# Shaping a nanobody against a SnoaL-like protein

The target is a SnoaL-like domain-containing protein from Actinomycetes. Its site spans helices, strands and loops, mixing aromatic and aliphatic side chains with acidic ones.

Target sequence: MATFEPTSDIDKHAELYAQVLNSGDAEALNALYTEDAIAVWEPDQPLTGAARKAALAEFLTMNPVMTAKTRESYVTGDTALLFVDWTMEIDTPDGRRSDSGVGVDVVRRGADGKWRHAVDSPYSGTK

Starting nanobody: QVQLQESGGGLVQAGGSLRLSCAASGINPIGYSNAWYRQTPGKQRERIAIIKINGKIEYVDSVKGRFTISRDDAKNTMYLQMNSLIPEDTAVYYCNLLFAYGGLTPEFWGRGTQVTVSS

Structure prediction before any mutation:
């Protein structure tokens, strides 16, 4: 298995996230989130803490395959706003399904100089 | 293989109580919204109670105050406590798990359990 670590290069964060998600490594994927991060996969239903981690681990059991490319990045200090074009396919009871969208994510640089999701919002840029 | 199995249905007198259980195997229900639906013949299934993925609980007005949805994470089991039952509650009850990720919404259903409330 490849060893994944957060990156200090904001322009590589989204592609790294997809690589880690595709590896199925829940611990490595959670390391790409700040501890207090929220995941907004559905409107008005943010996931935090243990629930976020549990939902992410469950998602990985669906054999996801993701691509991601940063469309736009805006950096101020230790905060970045990313617009990310992504594709995703997963196993469902009805067969393998795919979707695509534009995420609008807030990413924070920690004391170690590494960028991590603070707000994971994969559908916020989609019309 | 994912399986949802309801239990606890049956015949009960009006005013009585039942507790439905939904045991999940092959799936971790914590990552899903957990819901109970019911269906009478000739009608569409109606969602009557839900635990959303963020933990918020909602009920339809017709059961609010009488029914309580809950989840035991250690047993991977969801429950519906039904009190003050009336004949209009007669239906097949289904448990439902939905992984809510925008357009990627894997959904699982139980086989249903009959609840019959006699007057």
């Amino acid at each position: 298995m490849a060893t994944f670590e957060p990156t200090s290069d904001i322009d590589k964060h989204a592609e790294l996230y997809a690589q880690v998600l595709n590896s199925g490594d829940a611990e490595a994927l959670n390391a790409l989130y700040t501890e207090d991060a929220i995941a907004v996969w559905e409107p008005d239903q943010p996931l935090t803490g243990a629930a976020r981690k549990a939902a992410l681990a469950e998602f990985l059991t669906m054999n996801p395959v993701m691509t991601a490319k940063t469309r736009e990045s805006y950096v101020t200090g230790d905060t970045a706003l990313l617009f990310v074009d992504w594709t995703m396919e997963i196993d469902t009871p009805d067969g393998r399904r795919s979707d695509s969208g534009v995420g609008v994510d807030v990413v924070r640089r920690g004391a170690d100089g590494k960028w991590r999701h603070a707000v994971d919002s994969p559908y916020s840029g989609t019309k | 293989q994912v399986q949802l199995q309801e239990s606890g249905g049956g015949l009960v007198q009006a005013g009585g109580s039942l507790r439905l259980s939904c045991a999940a195997s092959g799936i971790n229900p914590i990552g899903y919204s957990n819901a109970w639906y019911r269906q009478t013949p000739g009608k569409q299934r109606e969602r009557i109670a839900i635990i959303k993925i963020n933990g918020k609980i909602e009920y339809v007005d017709s059961v609010k105050g009488r029914f309580t949805i809950s989840r035991d994470d250690a047993k991977n089991t969801m429950y519906l406590q039904m009190n003050s039952l009336i004949p209009e509650d007669t239906a097949v009850y289904y448990c439902n798990l939905l992984f809510a990720y925008g357009g990627l919404t894997p959904e699982f259903w139980g086989r249903g359990t009959q609840v019959t409330v006699s007057s």

Numbering runs sequentially along each chain, without an antibody scheme. Every structure, and every verdict on whether binding rises, falls or holds, is computed rather than measured. Each step mutates the incumbent, the best design so far.

## Tyrosine 101 to phenylalanine, phenylalanine 108 to isoleucine

Is the nanobody a worse binder after these CDR3 mutations? No, it is predicted to bind about the same, so the incumbent stays. Phe101 still lies against the target's Trp41, Phe59, Pro122 and Tyr123, and adds a backbone hydrogen bond to Glu42. Ile108 lets go of target Pro93. Neither the tyrosine hydroxyl nor that contact seems essential, though gains and losses may cancel.

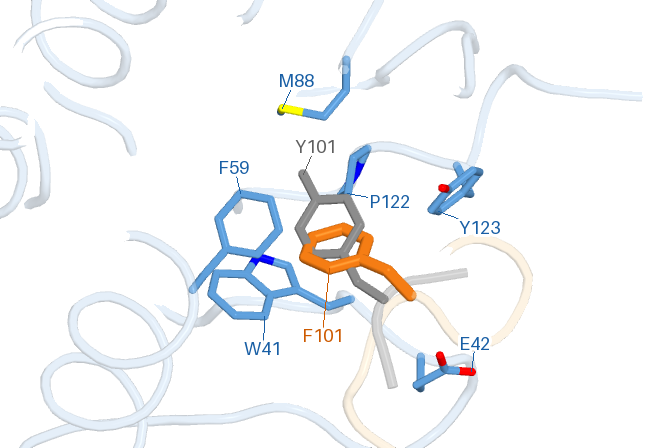
Tyrosine 101 to phenylalanine near target Trp41, Phe59 and Tyr123, with the old side chain gray, the new orange and the target's residues blue. The close-ups each come from a single predicted structure, whose polar contacts are dashed; the text follows the consensus of the predictions, so the two can differ.

## Asparagine 54 to serine, phenylalanine 99 to leucine

True or false: this pair changes binding very little. False; predicted binding deteriorates sharply, and no reliable complex emerges. In the incumbent, CDR2's Asn54 rests on target Gln45, and CDR3's Phe99 on target Trp41, Glu58, Phe59 and Met62. Smaller side chains may underfill either place.

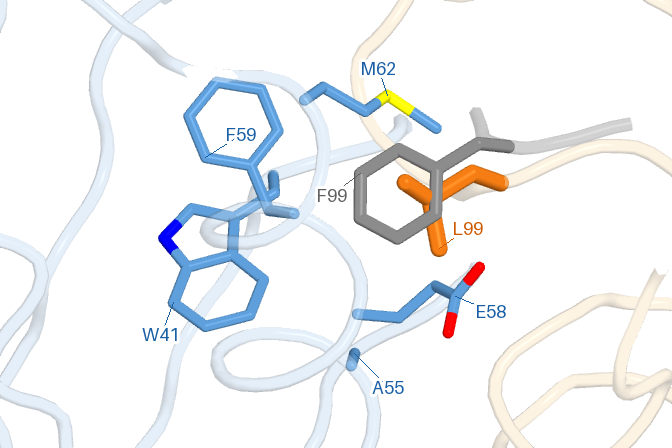
Phenylalanine 99 to leucine beside target Trp41, Glu58, Phe59 and Met62.

## Lysine 52 to tyrosine, asparagine 54 to leucine

Is this CDR2 variant worse at binding? Yes, it is predicted to be far worse, again without a trustworthy pose. Both original residues lean on target Gln45. Greasier replacements may suit that polar neighbor poorly, but their effects cannot be separated.

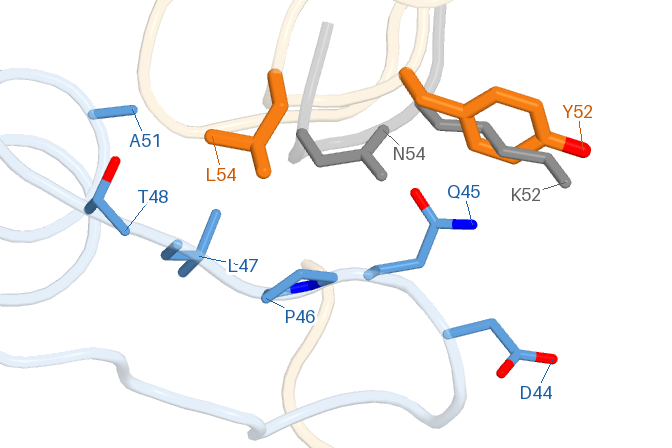
Lysine 52 to tyrosine and asparagine 54 to leucine near target Asp44, Gln45 and Leu47.

## Glycine 31 to valine

Would this CDR1 variant lose its grip? No, its predicted grip tightens, and it becomes the incumbent. Glycine only grazes the target's Ala55 and Glu58, whereas valine settles against both and against Ala54. A compact hydrophobic side chain probably fills the space that the small alanines leave on this helix.

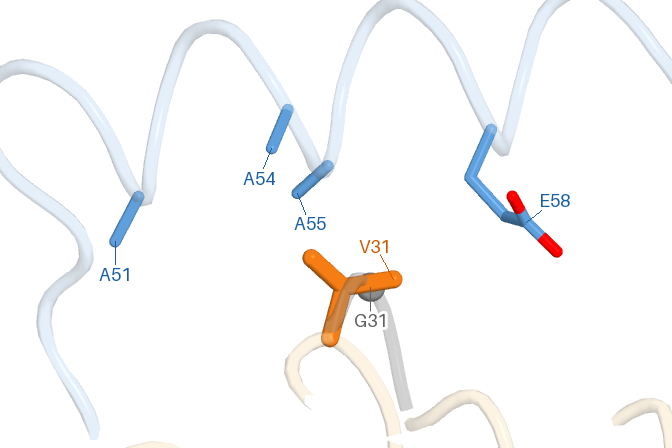
Glycine 31 to valine against target Ala54, Ala55 and Glu58.

## Glycine 103 to glutamate

Is the nanobody a worse binder after this CDR3 mutation? Yes, it is predicted to bind worse, and is set aside. Glycine's backbone hydrogen-bonds to target Arg97 and Tyr123; glutamate merely brushes Arg97. Binder Gly102 also loses its backbone bond to target Trp41, suggesting that the loop shifts in this setting.

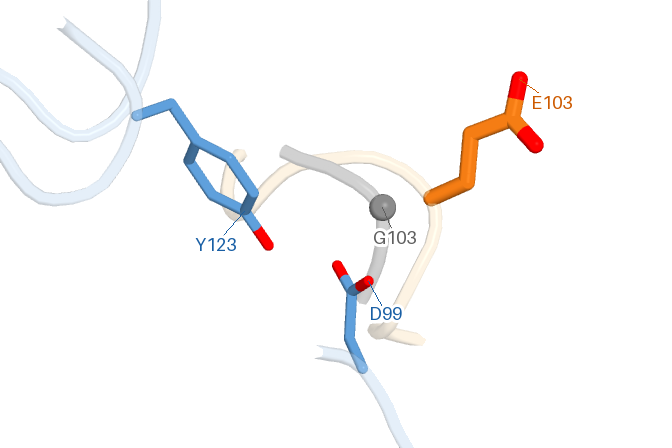
Glycine 103 to glutamate near target Asp99 and Tyr123.

## Leucine 104 to isoleucine, proline 106 to serine

True or false: these CDR3 mutations matter very little. False; predicted binding falls steeply, with no dependable pose. The incumbent's Leu104 lies across target Met88, Ile90, Arg97, Ser98 and Asp99, while its Pro106 meets target Met62, Ile90 and Thr92. Either isoleucine's different branching or serine's polarity could spoil this packing.

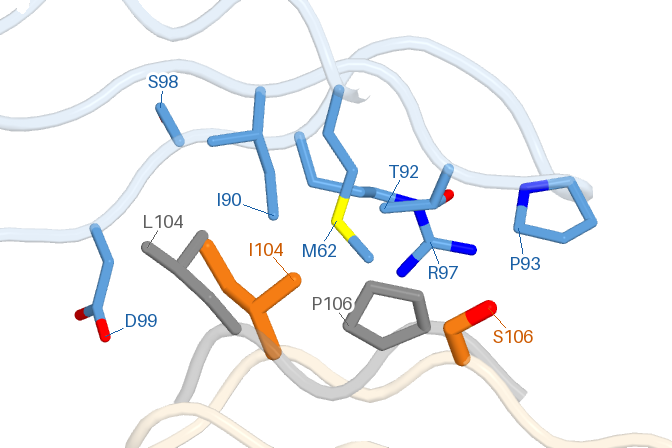
Leucine 104 to isoleucine and proline 106 to serine near target Met62, Ile90, Thr92 and Asp99.

## Serine 33 to asparagine, proline 106 to alanine

Is this variant worse at binding? No, it is predicted to be better, and both mutations carry forward. In CDR1, Ser33 has no lasting contact, but the longer Asn33 hydrogen-bonds to target Glu42. Ala106 keeps only target Thr92 of proline's partners, while binder Tyr101 gains target Trp86 and Met88. The new bond, a resettled CDR3, or both could account for the improvement.

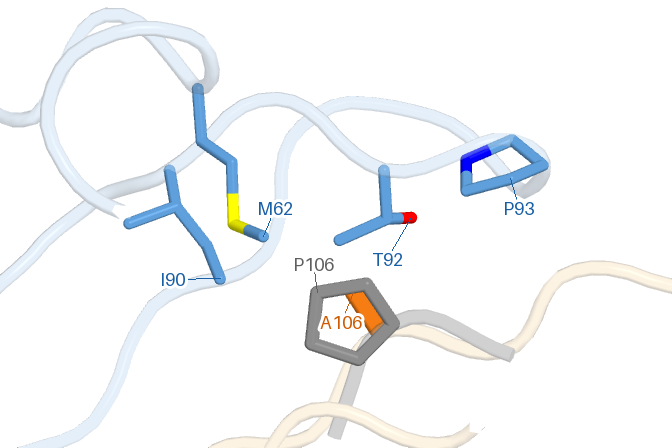
Proline 106 to alanine beside target Met62, Ile90 and Thr92.

## Tyrosine 32 to histidine, tyrosine 101 to leucine

Would this variant lose its grip? Yes, its predicted grip loosens greatly. In CDR1, His32 still touches target Glu58 but loses tyrosine's hydrogen bond to it and the contact with Met62. Leu101 keeps target Trp41 and Phe59 but gives up Trp86, Met88 and Pro122, and new backbone bonds evidently do not compensate. Either position may need the reach of a large ring.

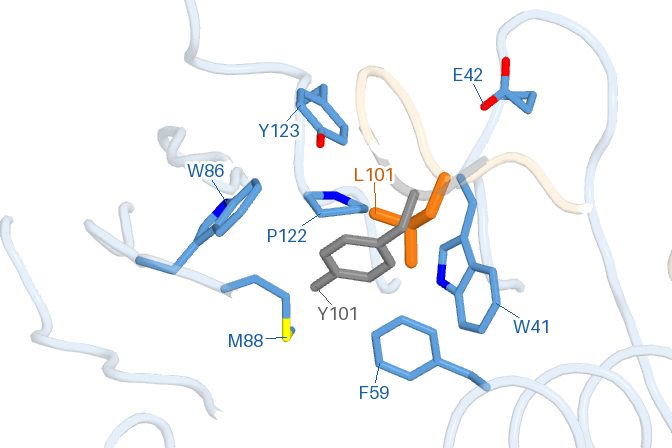
Tyrosine 101 to leucine among target Trp41, Phe59, Trp86, Met88 and Pro122.

## Phenylalanine 99 to serine

Is the nanobody a worse binder after this mutation? Yes, it is predicted to bind far worse. Phenylalanine nestles against target Trp41, Phe59 and Met62; serine just skims Glu42. Binder Tyr101 rearranges, and CDR2 loses hydrogen bonds. As the only mutation here, this argues that the ring is a hydrophobic anchor, consistent with the earlier leucine variant.

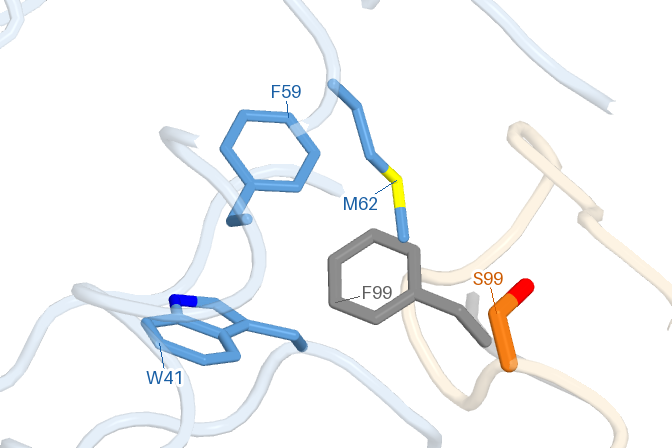
Phenylalanine 99 to serine beside target Trp41, Phe59 and Met62.

## Lysine 56 to arginine

True or false: this CDR2 mutation changes binding very little. True, by prediction, so lysine stays. Arginine forms a salt bridge with target Asp44, where lysine has no steady partner. Perhaps competition from water leaves such a bridge worth little.

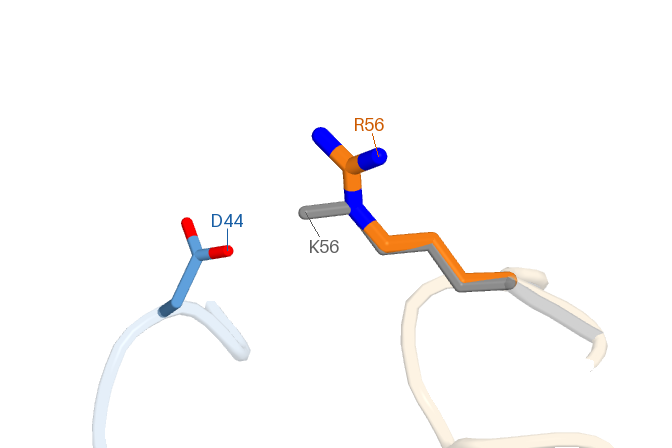
Lysine 56 to arginine near target Asp44.

## Alanine 100 to valine, glycine 103 to glutamate

Is this CDR3 variant worse at binding? No, it is predicted to be better, and becomes the incumbent. Val100 meets target Glu42 as alanine does, with more surface to offer. Glu103 now lies against target Tyr123, where this incumbent's glycine only grazes Asp99. The same glutamate hurt predicted binding earlier, so valine may drive the gain, or the altered surroundings may now suit glutamate.

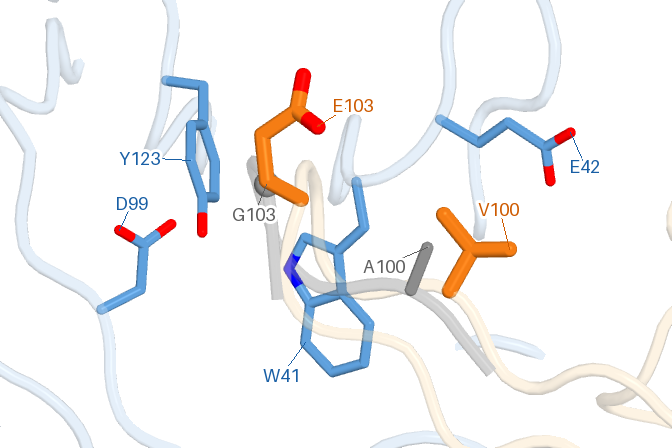
Alanine 100 to valine and glycine 103 to glutamate near target Trp41, Glu42, Asp99 and Tyr123.

## Glutamate 103 to leucine

Would this variant lose its grip? No, its predicted grip stays about the same, and glutamate is kept. Both side chains rest on target Tyr123, suggesting that the contact depends on their carbon atoms more than on charge.

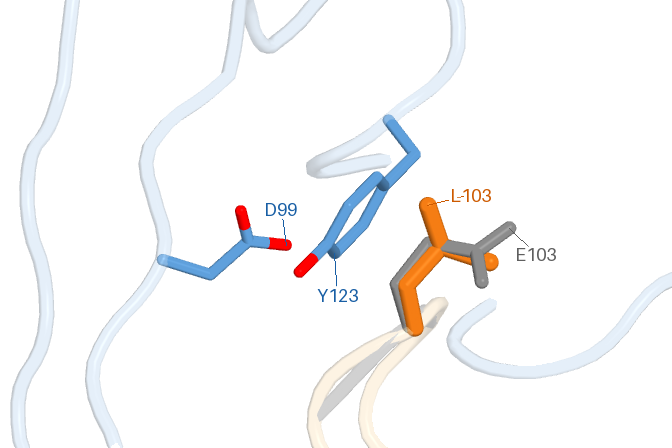
Glutamate 103 to leucine beside target Asp99 and Tyr123.

## Leucine 104 to isoleucine, alanine 106 to isoleucine

Is the nanobody a worse binder after these mutations? Yes, it is predicted to bind much worse. Ile104 keeps target Ile90 and Asp99 but loses Met88, Arg97 and Ser98. Ile106 adds target Pro93 to alanine's Met62 and Thr92, while binder Glu103 leaves target Tyr123. Leucine's shape probably matters, although neither variant with Ile104 tests it alone.

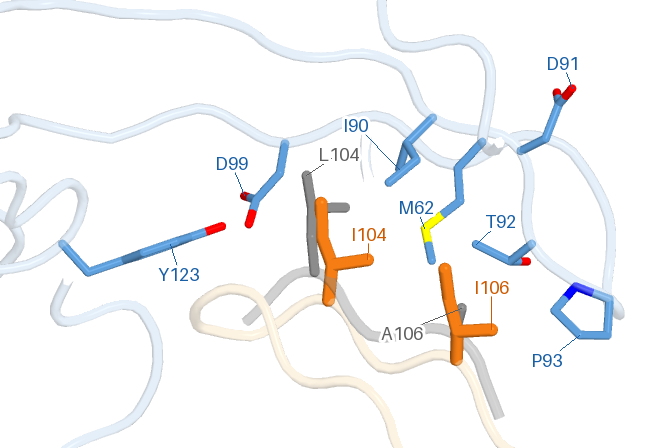
Leucine 104 and alanine 106, each to isoleucine, near target Met62, Ile90, Thr92, Pro93 and Asp99.

## Alanine 106 to methionine

True or false: this mutation changes binding very little. False; predicted binding deteriorates, so alanine stays. Methionine also extends to target Pro93, but in CDR1 the binder's Asn28 loses its backbone bond to target Glu58. Extra bulk may nudge the whole nanobody out of position.

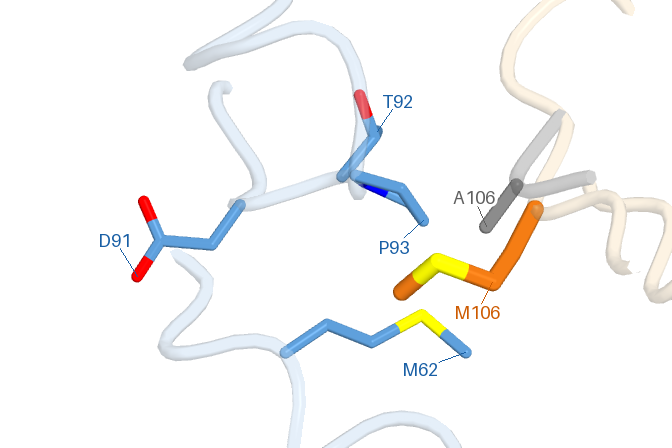
Alanine 106 to methionine beside target Met62, Thr92 and Pro93.

## Asparagine 28 to serine, asparagine 33 to serine

Is this CDR1 variant worse at binding? Yes, it is predicted to be far worse. The hydrogen bonds from binder positions 28 and 33 to target Glu58 and Glu42, respectively, fade to glancing contacts. Binder Tyr101 and Glu103 also leave target Tyr123. The asparagines may steady the interface, though their shares are unresolved.

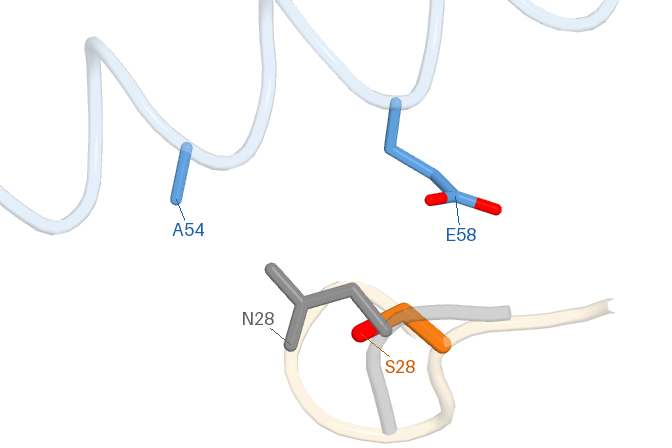
Asparagine 28 to serine near target Ala54 and Glu58.

## What this target wants

The best design carries Val31, Asn33, Val100, Glu103 and Ala106. It is predicted to bind far better than the starting nanobody, with a confidently modelled interface.

Final nanobody: QVQLQESGGGLVQAGGSLRLSCAASGINPIVYNNAWYRQTPGKQRERIAIIKINGKIEYVDSVKGRFTISRDDAKNTMYLQMNSLIPEDTAVYYCNLLFVYGELTAEFWGRGTQVTVSS

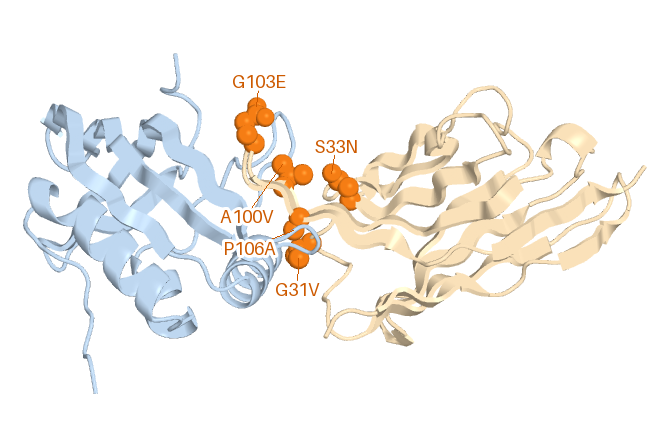
The whole final complex, with the target pale blue, the binder pale orange and side chains that differ from the start as orange spheres.

The predictions favor a hydrophobic core in the binder's CDR3: Phe99 against target Trp41, Phe59 and Met62, an aromatic ring at 101 reaching toward target Trp86 and Met88, and Leu104 across the target's strands. Binder position 106 does best small and nonpolar. With Val100 present, position 103 accepts glutamate or leucine against target Tyr123.

In CDR1, they favor a compact hydrophobe at 31 against the target's helix, with Asn28, Tyr32 and Asn33 hydrogen-bonding to target Glu58 and Glu42. In CDR2, they favor keeping Asn54 on target Gln45.

They argue against shrinking the binder's aromatic anchors, enlarging position 106 and, less certainly, putting isoleucine at 104 or greasy residues beside target Gln45. An added contact, even a salt bridge, need not improve predicted binding, and it can come at the cost of others across the interface.